# Nanobody replacements at the interface with a DUF5133 protein

The target is a DUF5133 domain-containing protein from Streptomyces.

Target sequence: MLSPHWYVVHELLSLLRSRERRAARSPLDSGARQARDDAAYTLCVLMGERSVAAAVEAAERHLARCRRAAPPGVATAPHRTR

Starting nanobody, numbered sequentially along the chain: EVQLLESGGGEVQPGGSLRLSCAASGFTISSYAVSWYRQAPGKQREWVSIILRDGGTYYAESVKGRFTISRDNAKNTLYLQMSSLRAEDTAVYYCARLQYGPGVTSIEDLFGYWGQGTLVTVKP

Computed backbone of the complex, before any changes:
């Protein structure tokens, strides 16, 4: 089975953080909490972790590894365009 | 109901250009990562390009430098500008939107909404 593409991992981590901020600003908004929890669940599935904290840590390790593996000055499919 | 509708496909000579469009309804295009994929006859569906919520763009190596993904938030539409087209670019092109939540069980489930596709043919 193929590993998650690093920009999907990056996107889901970014989404989770955005939704955590929204839920914190609006603590009585059950929709904001559900949106946060859906993002957290999805990240856990992708990273194969049982907790959000572990999934975040695994995602950060994955992203750091992918950036270190990329050759300098040559963009690959997983890299941001110039 | 989320819907994606591709258009702009057609026949083009090698070296030519074409712009594909993907009209989104049922969601705001800037609120999700959206991608282009393609499938040539007899081949597996292949990722082409993605634009993330923050505007970051990424490309498969086979199209980098020739294709540009973009979006127009006012029109709620995703674009793929293709140039320097080659015979191997012949395929049905699909746009796809990221999904998340209880329905996601694997990477294949991450893009849970797909259009019907638009055919691009690069003539020999």
């Amino acid at each position: 089975m193929l590993s998650p593409h690093w920009y999907v991992v990056h996107e889901l981590l970014s989404l989770l953080r955005s939704r955590e901020r929204r839920a914190a600003r609006s603590p009585l908004d059950s929709g904001a909490r559900q949106a946060r929890d859906d993002a957290a669940y999805t990240l856990c599935v992708l990273m194969g972790e049982r907790s959000v904290a572990a999934a975040v840590e695994a995602a950060e390790r994955h992203l750091a590894r992918c950036r270190r593996a990329a050759p300098p000055g040559v963009a690959t499919a997983p890299h941001r365009t110039r | 109901e989320v819907q994606l509708l591709e258009s702009g496909g057609g026949e083009v000579q090698p070296g030519g250009s074409l712009r594909l469009s993907c009209a989104a309804s049922g969601f705001t295009i800037s609120s999700y990562a959206v991608s282009w994929y393609r499938q040539a006859p007899g081949k597996q569906r292949e990722w082409v390009s993605i634009i993330l919520r923050d505007g970051g763009t990424y490309y498969a190596e086979s199209v980098k430098g020739r294709f540009t993904i973009s979006r127009d938030n006012a029109k709620n539409t995703l674009y793929l500008q293709m140039s320097s087209l080659r015979a191997e670019d012949t395929a049905v092109y699909y746009c796809a939107r990221l999904q998340y939540g209880p329905g996601v069980t694997s990477i294949e489930d991450l893009f849970g909404y797909w259009g019907q596709g638009t055919l691009v043919t690069v003539k020999p």

All structures and outcomes here are computed predictions, not laboratory measurements.

## CDR3 and CDR2 along the target helices

Problem: How does the nanobody with G101->K in CDR3 bind compared with the template, the best design so far?

Solution: It is predicted to bind far more weakly. The backbone of G101 hydrogen-bonds to target T42, whereas the lysine variant has no reliable placement on the target. A long, charged side chain may not fit where glycine sits.

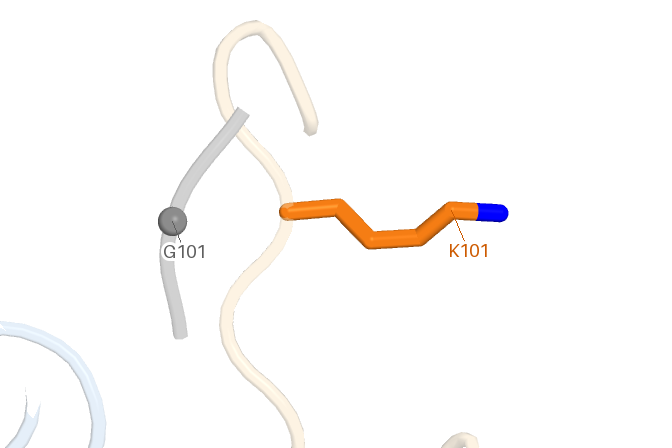
G101->K, with the old binder laid onto the new pose: old side chains are gray, new ones orange and target residues blue, though none is near enough to draw here. These views use one predicted model apiece and draw its polar contacts as dashes; the text goes by what most predictions agree on, which may be fewer bonds.

Problem: Does R53->K in CDR2 favour binding or disfavour it?

Solution: It strongly disfavours predicted binding. R53 forms a salt bridge with target E11, hydrogen-bonds to S14 and rests against L15. Lysine keeps the charge but yields no dependable complex, suggesting that arginine's broad, hydrogen-bonding guanidinium group matters too.

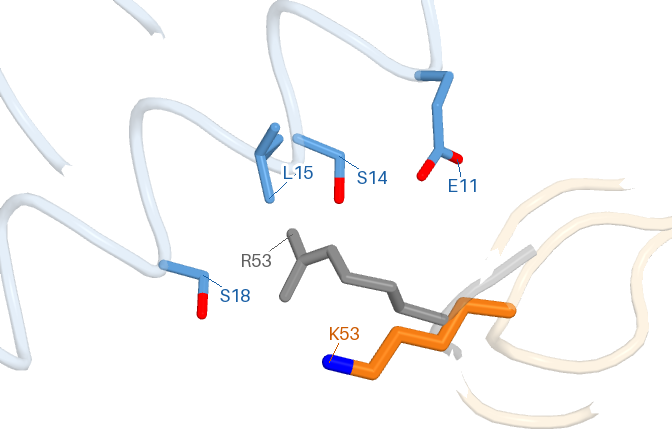
R53->K with target E11, S14, L15 and S18.

Problem: Would one anticipate weaker binding from D109->N in CDR3?

Solution: No, better binding is expected, and N109 enters the template. Neither residue touches the target consistently, so contacts do not explain why removing this negative charge helps.

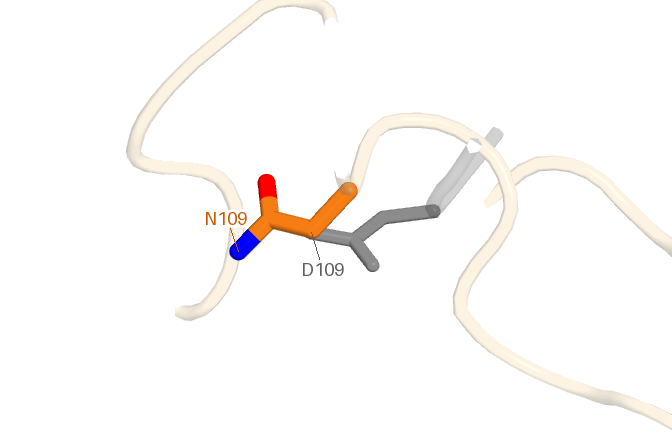
D109->N, with no target residue near enough to draw.

Problem: Does V104->M in CDR3 weaken or strengthen binding?

Solution: It weakens predicted binding. Both residues lie against target T42 and V45, but the backbone hydrogen bond to Y41 disappears and the nanobody shifts. Binder L98, I107 and L110 gain contacts with target L12, P4 and V8, respectively, without making up the loss. The longer methionine may seat the loop less well.

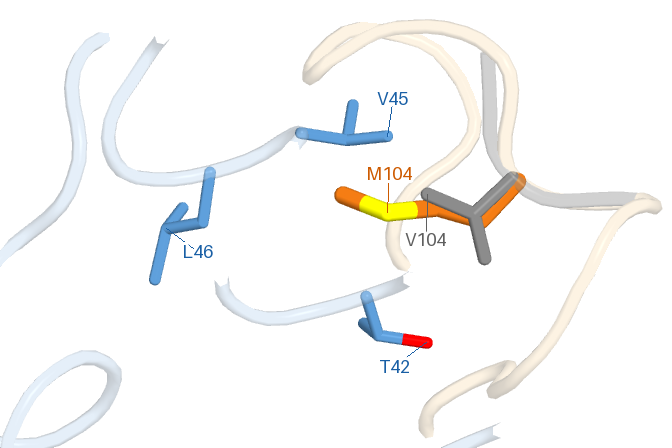
V104->M with target T42, V45 and L46.

## The ends of CDR2 and CDR3

Problem: Does T57->K in CDR2 raise binding?

Solution: It doesn't; predicted binding is about level, and the template keeps T57. The nanobody shifts, but neither residue makes a lasting target contact, which may be why the added charge is tolerated.

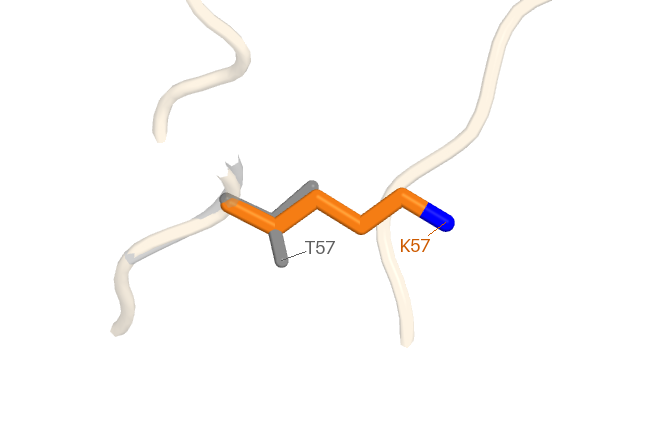
T57->K, with the old binder laid onto the new pose and no target residue near enough to draw.

Problem: How does the variant with Y58->H in CDR2 bind compared with the template?

Solution: It is predicted to bind about equally well, and Y58 stays. Tyrosine lies against target W6, Y7 and P78. Histidine loses P78 but keeps both aromatic partners, so a smaller flat ring seems sufficient.

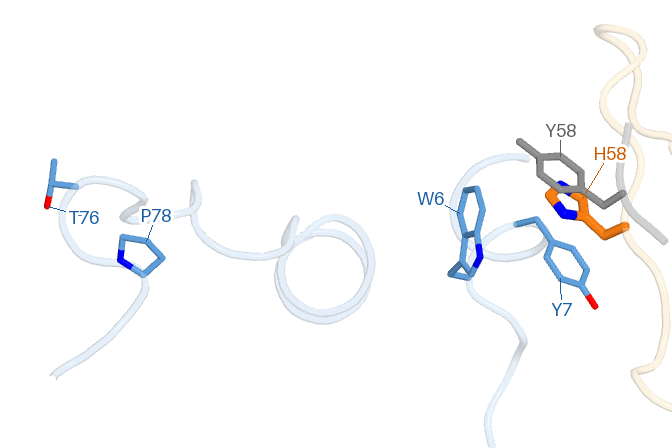
Y58->H with target W6, Y7, T76 and P78.

Problem: Does L110->N in CDR3 favour binding or disfavour it?

Solution: It heavily disfavours modelled binding. L110 makes a hydrophobic contact with target L12, while the asparagine variant cannot be placed with confidence. A polar amide, though similar in size, probably suits this nonpolar surface poorly.

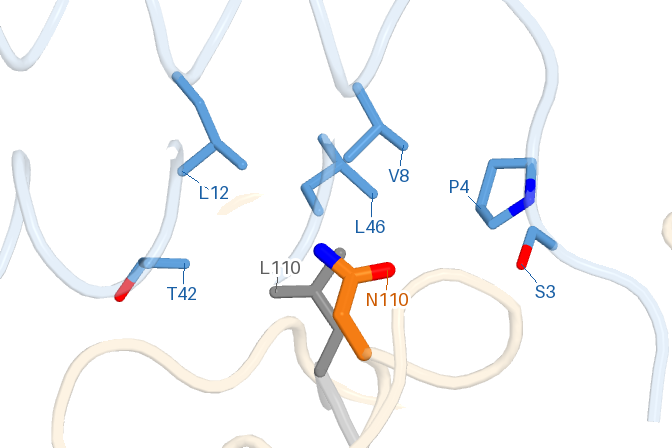
L110->N with target S3, P4, V8, L12, T42 and L46.

Problem: Would one anticipate weaker binding from F111->R in CDR3?

Solution: Yes, much weaker binding is expected. F111 has no persistent target contact, yet arginine leaves the binding arrangement uncertain. Contacts do not explain this; the phenylalanine may support the loop from within the nanobody.

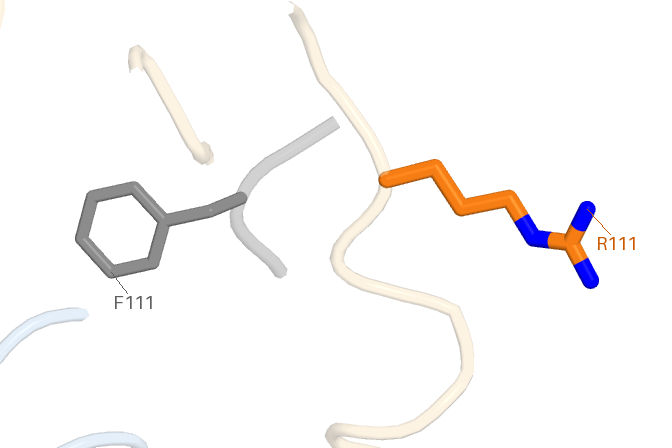
F111->R, with the old binder laid onto the new pose and no target residue near enough to draw.

Problem: Does Y58->V in CDR2 weaken or strengthen binding?

Solution: It greatly weakens predicted binding. Tyrosine meets target W6, Y7 and P78, but with valine no trustworthy complex emerges. Since histidine is tolerated, the short, branched valine probably lacks the flat face these target rings need.

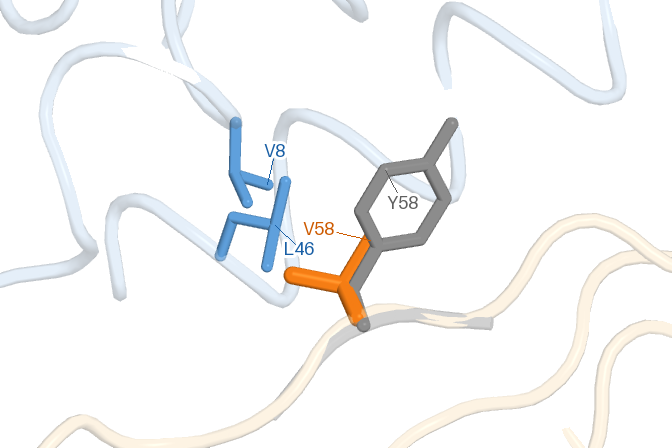
Y58->V with target V8 and L46, the old binder laid onto the new pose.

Problem: Does Y58->W raise binding?

Solution: It doesn't; it lowers predicted binding. Tryptophan keeps target W6 and Y7 but loses P78, and binder R53 loses its hydrogen bond to target S14. The larger ring system may disturb how CDR2 sits, so size seems to matter alongside aromaticity.

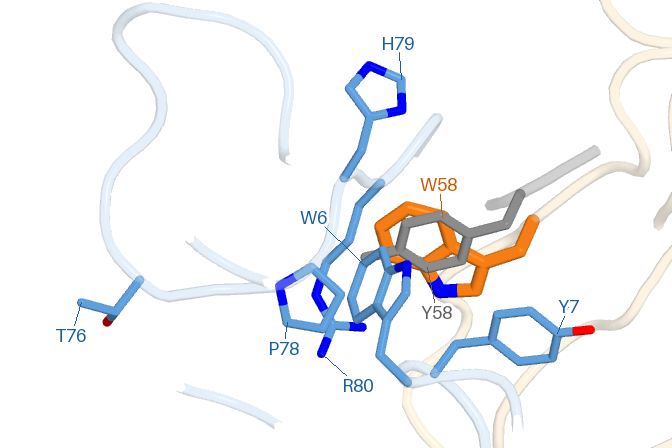
Y58->W with target W6, Y7, T76, P78, H79 and R80.

## Around target V45 and L46, and W6 and Y7

Problem: How does the variant with I107->P in CDR3 bind compared with the template?

Solution: It is predicted to bind more tightly, and P107 joins N109 in the template. Proline keeps isoleucine's contact with target L46, while the nanobody shifts and its framework residue W47 reaches target H5. Proline restricts the backbone and may hold the loop in a useful shape.

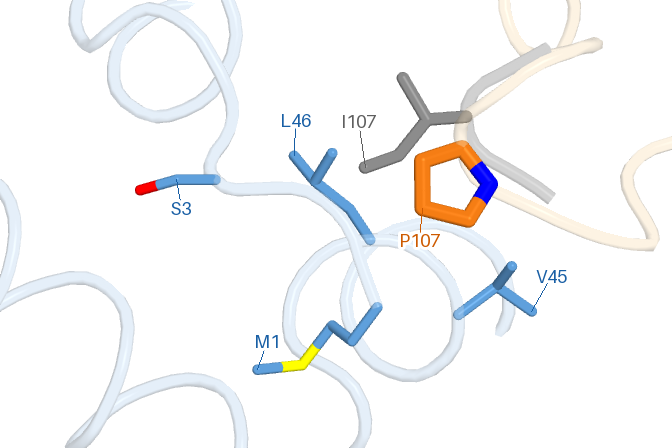
I107->P with target M1, S3, V45 and L46.

Problem: Does V104->W in CDR3 favour binding or disfavour it?

Solution: It sharply disfavours computed binding. Valine fits against target T42 and V45, with its backbone hydrogen-bonded to Y41. The tryptophan variant finds no reliable position, plausibly because its side chain is too bulky to sit so near the helix.

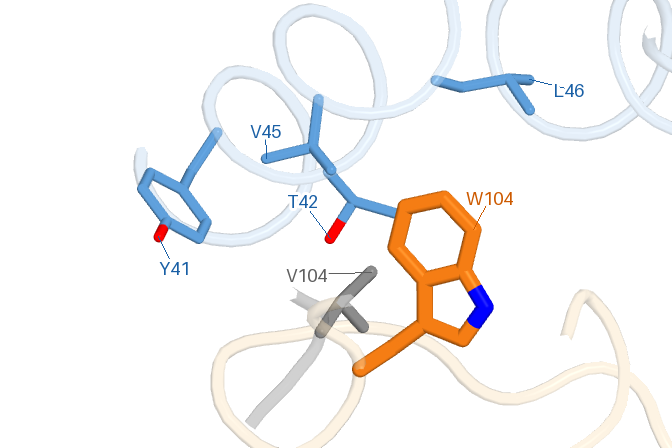
V104->W with target Y41, T42, V45 and L46.

Problem: Would one anticipate weaker binding from V104->L?

Solution: Yes, weaker binding is expected. Leucine preserves the hydrogen bond to target Y41 and the contacts with T42 and V45. Binder Y37 also gains target L2, and binder P107 gains V45, so contacts alone do not explain the decline. Taken with methionine and tryptophan, it suggests a preference for valine's compact shape.

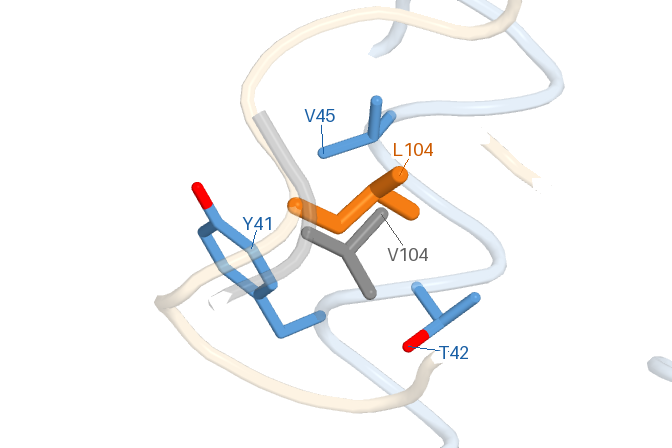
V104->L with target Y41, T42 and V45.

Problem: Does Y58->V weaken or strengthen binding now that the template carries P107?

Solution: It again greatly weakens predicted binding. Tyrosine lies against target W6 and Y7, whereas valine only grazes E11 and L15 in a shifted complex. Binder W47, Y100 and P107 lose target H5, L12 and L46, respectively. The ring at position 58 may therefore help orient the whole nanobody.

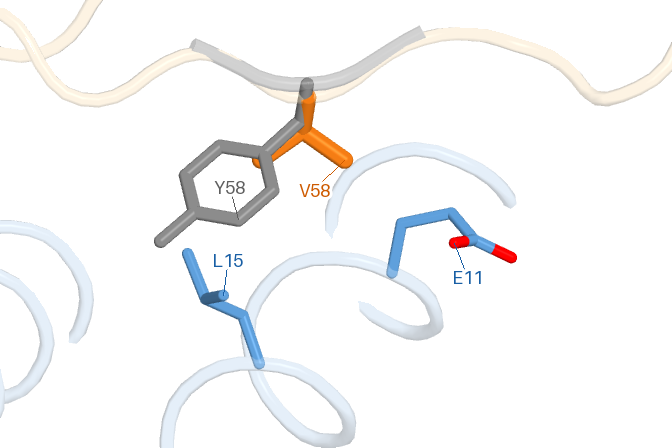
Y58->V with target E11 and L15, the old binder laid onto the new pose.

## CDR1 and CDR3

Problem: Do S30->D in CDR1 and Y100->V and E108->D in CDR3 together raise binding?

Solution: They do raise predicted binding, and all three enter the template. Position 30 has no steady target contact before or after, and position 108 only brushes target L2 in both. Y100 touches target L12 and L15, while V100 touches L15, D38 and A39. Binder Y32 gains a hydrogen bond to target R19, and the backbone of binder A33 gains one to E11. The smaller valine may let CDR1 approach more closely, but no single replacement can be credited.

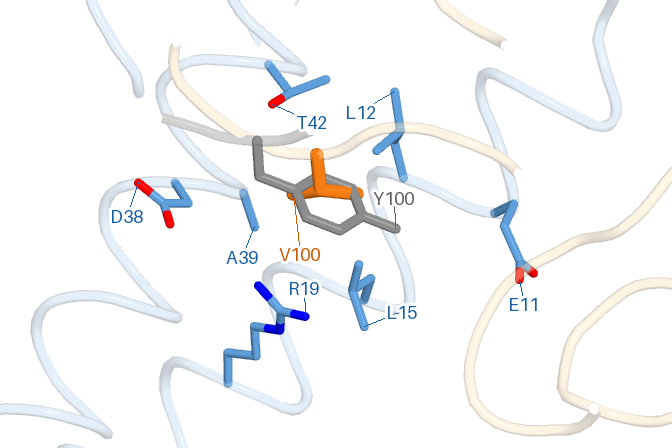
Y100->V with target E11, L12, L15, R19, D38, A39 and T42.

Problem: How does the variant with V100->F in CDR3 bind compared with the template?

Solution: It is predicted to bind far more weakly. Phenylalanine keeps target L15 and D38 and trades A39 for L12 and T42. Meanwhile binder Y32 loses its hydrogen bond to target R19, and binder L98 loses L12. That hydrogen bond is also missing with tyrosine at 100, suggesting that a ring here crowds out neighbouring interactions.

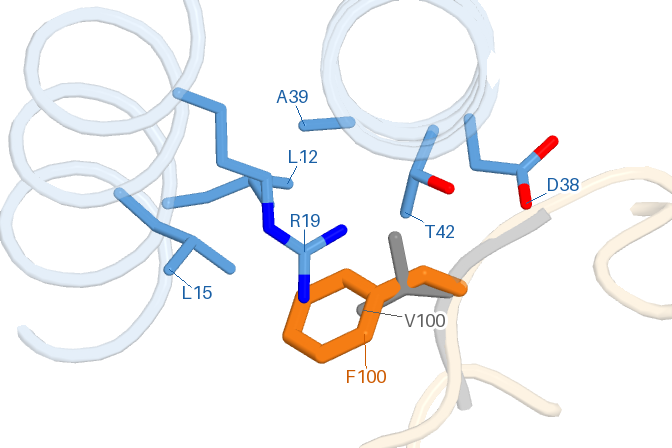
V100->F with target L12, L15, R19, D38, A39 and T42.

Problem: Does G101->N in CDR3 favour binding or disfavour it?

Solution: It disfavours predicted binding, so G101 stays. The backbone hydrogen bond to target T42 survives and binder V100 gains target L12, leaving the decline unexplained by contacts. Since lysine also fares poorly, the loop may need glycine's small size or backbone freedom.

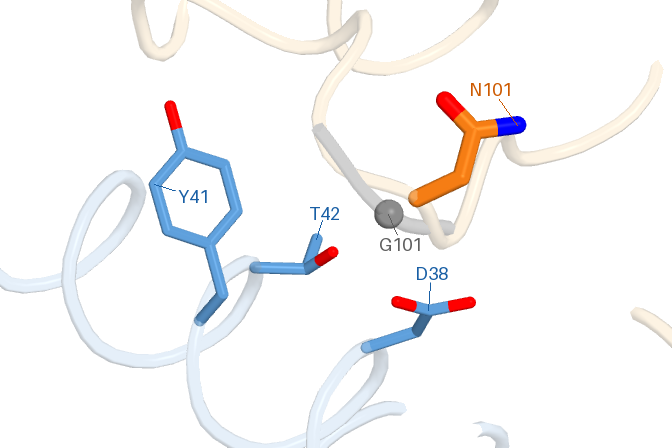
G101->N with target D38, Y41 and T42.

## The whole interface

The best design carries S30->D, Y100->V, I107->P, E108->D and D109->N. It is predicted to bind far better than the starting nanobody, and its interface is modelled with confidence.

Final sequence: EVQLLESGGGEVQPGGSLRLSCAASGFTIDSYAVSWYRQAPGKQREWVSIILRDGGTYYAESVKGRFTISRDNAKNTLYLQMSSLRAEDTAVYYCARLQVGPGVTSPDNLFGYWGQGTLVTVKP

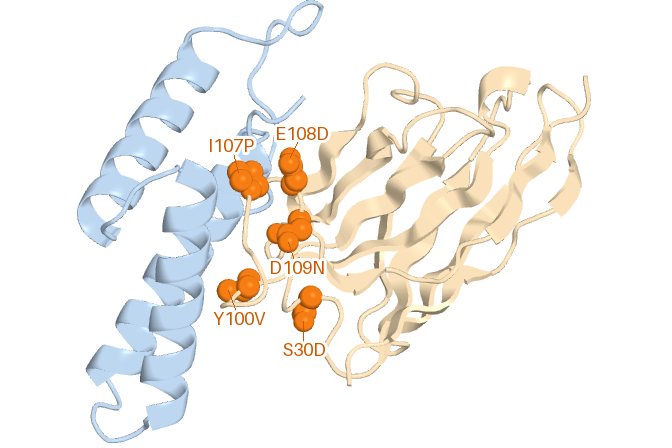
The final complex, with the target pale blue, the binder pale orange and side chains that differ from the start as orange spheres.

In CDR2, the predictions favour arginine at 53, facing target E11, S14 and L15, and a single aromatic ring, tyrosine or histidine, at 58 against target W6 and Y7. Binder W47 and I50 also meet target Y7, A33 and L52 meet E11, L98 meets L12, and Y32 hydrogen-bonds to R19, though no trial varies these positions.

In CDR3, they favour compact residues: valine over phenylalanine at 100 beside target L15, D38 and A39, glycine at 101 beside T42, and valine at 104 against T42 and V45. Proline at 107 and leucine at 110 supply nonpolar contact with target L46 in the final design. Asparagine is preferred to aspartate at 109, despite making no steady contact.

The predictions argue against added bulk at binder positions 100, 101 and 104, lysine at 53, valine or tryptophan at 58, asparagine at 110 and arginine at 111. Several larger side chains bring new contacts yet lower predicted binding, so close fit appears to matter more to this target than extra reach.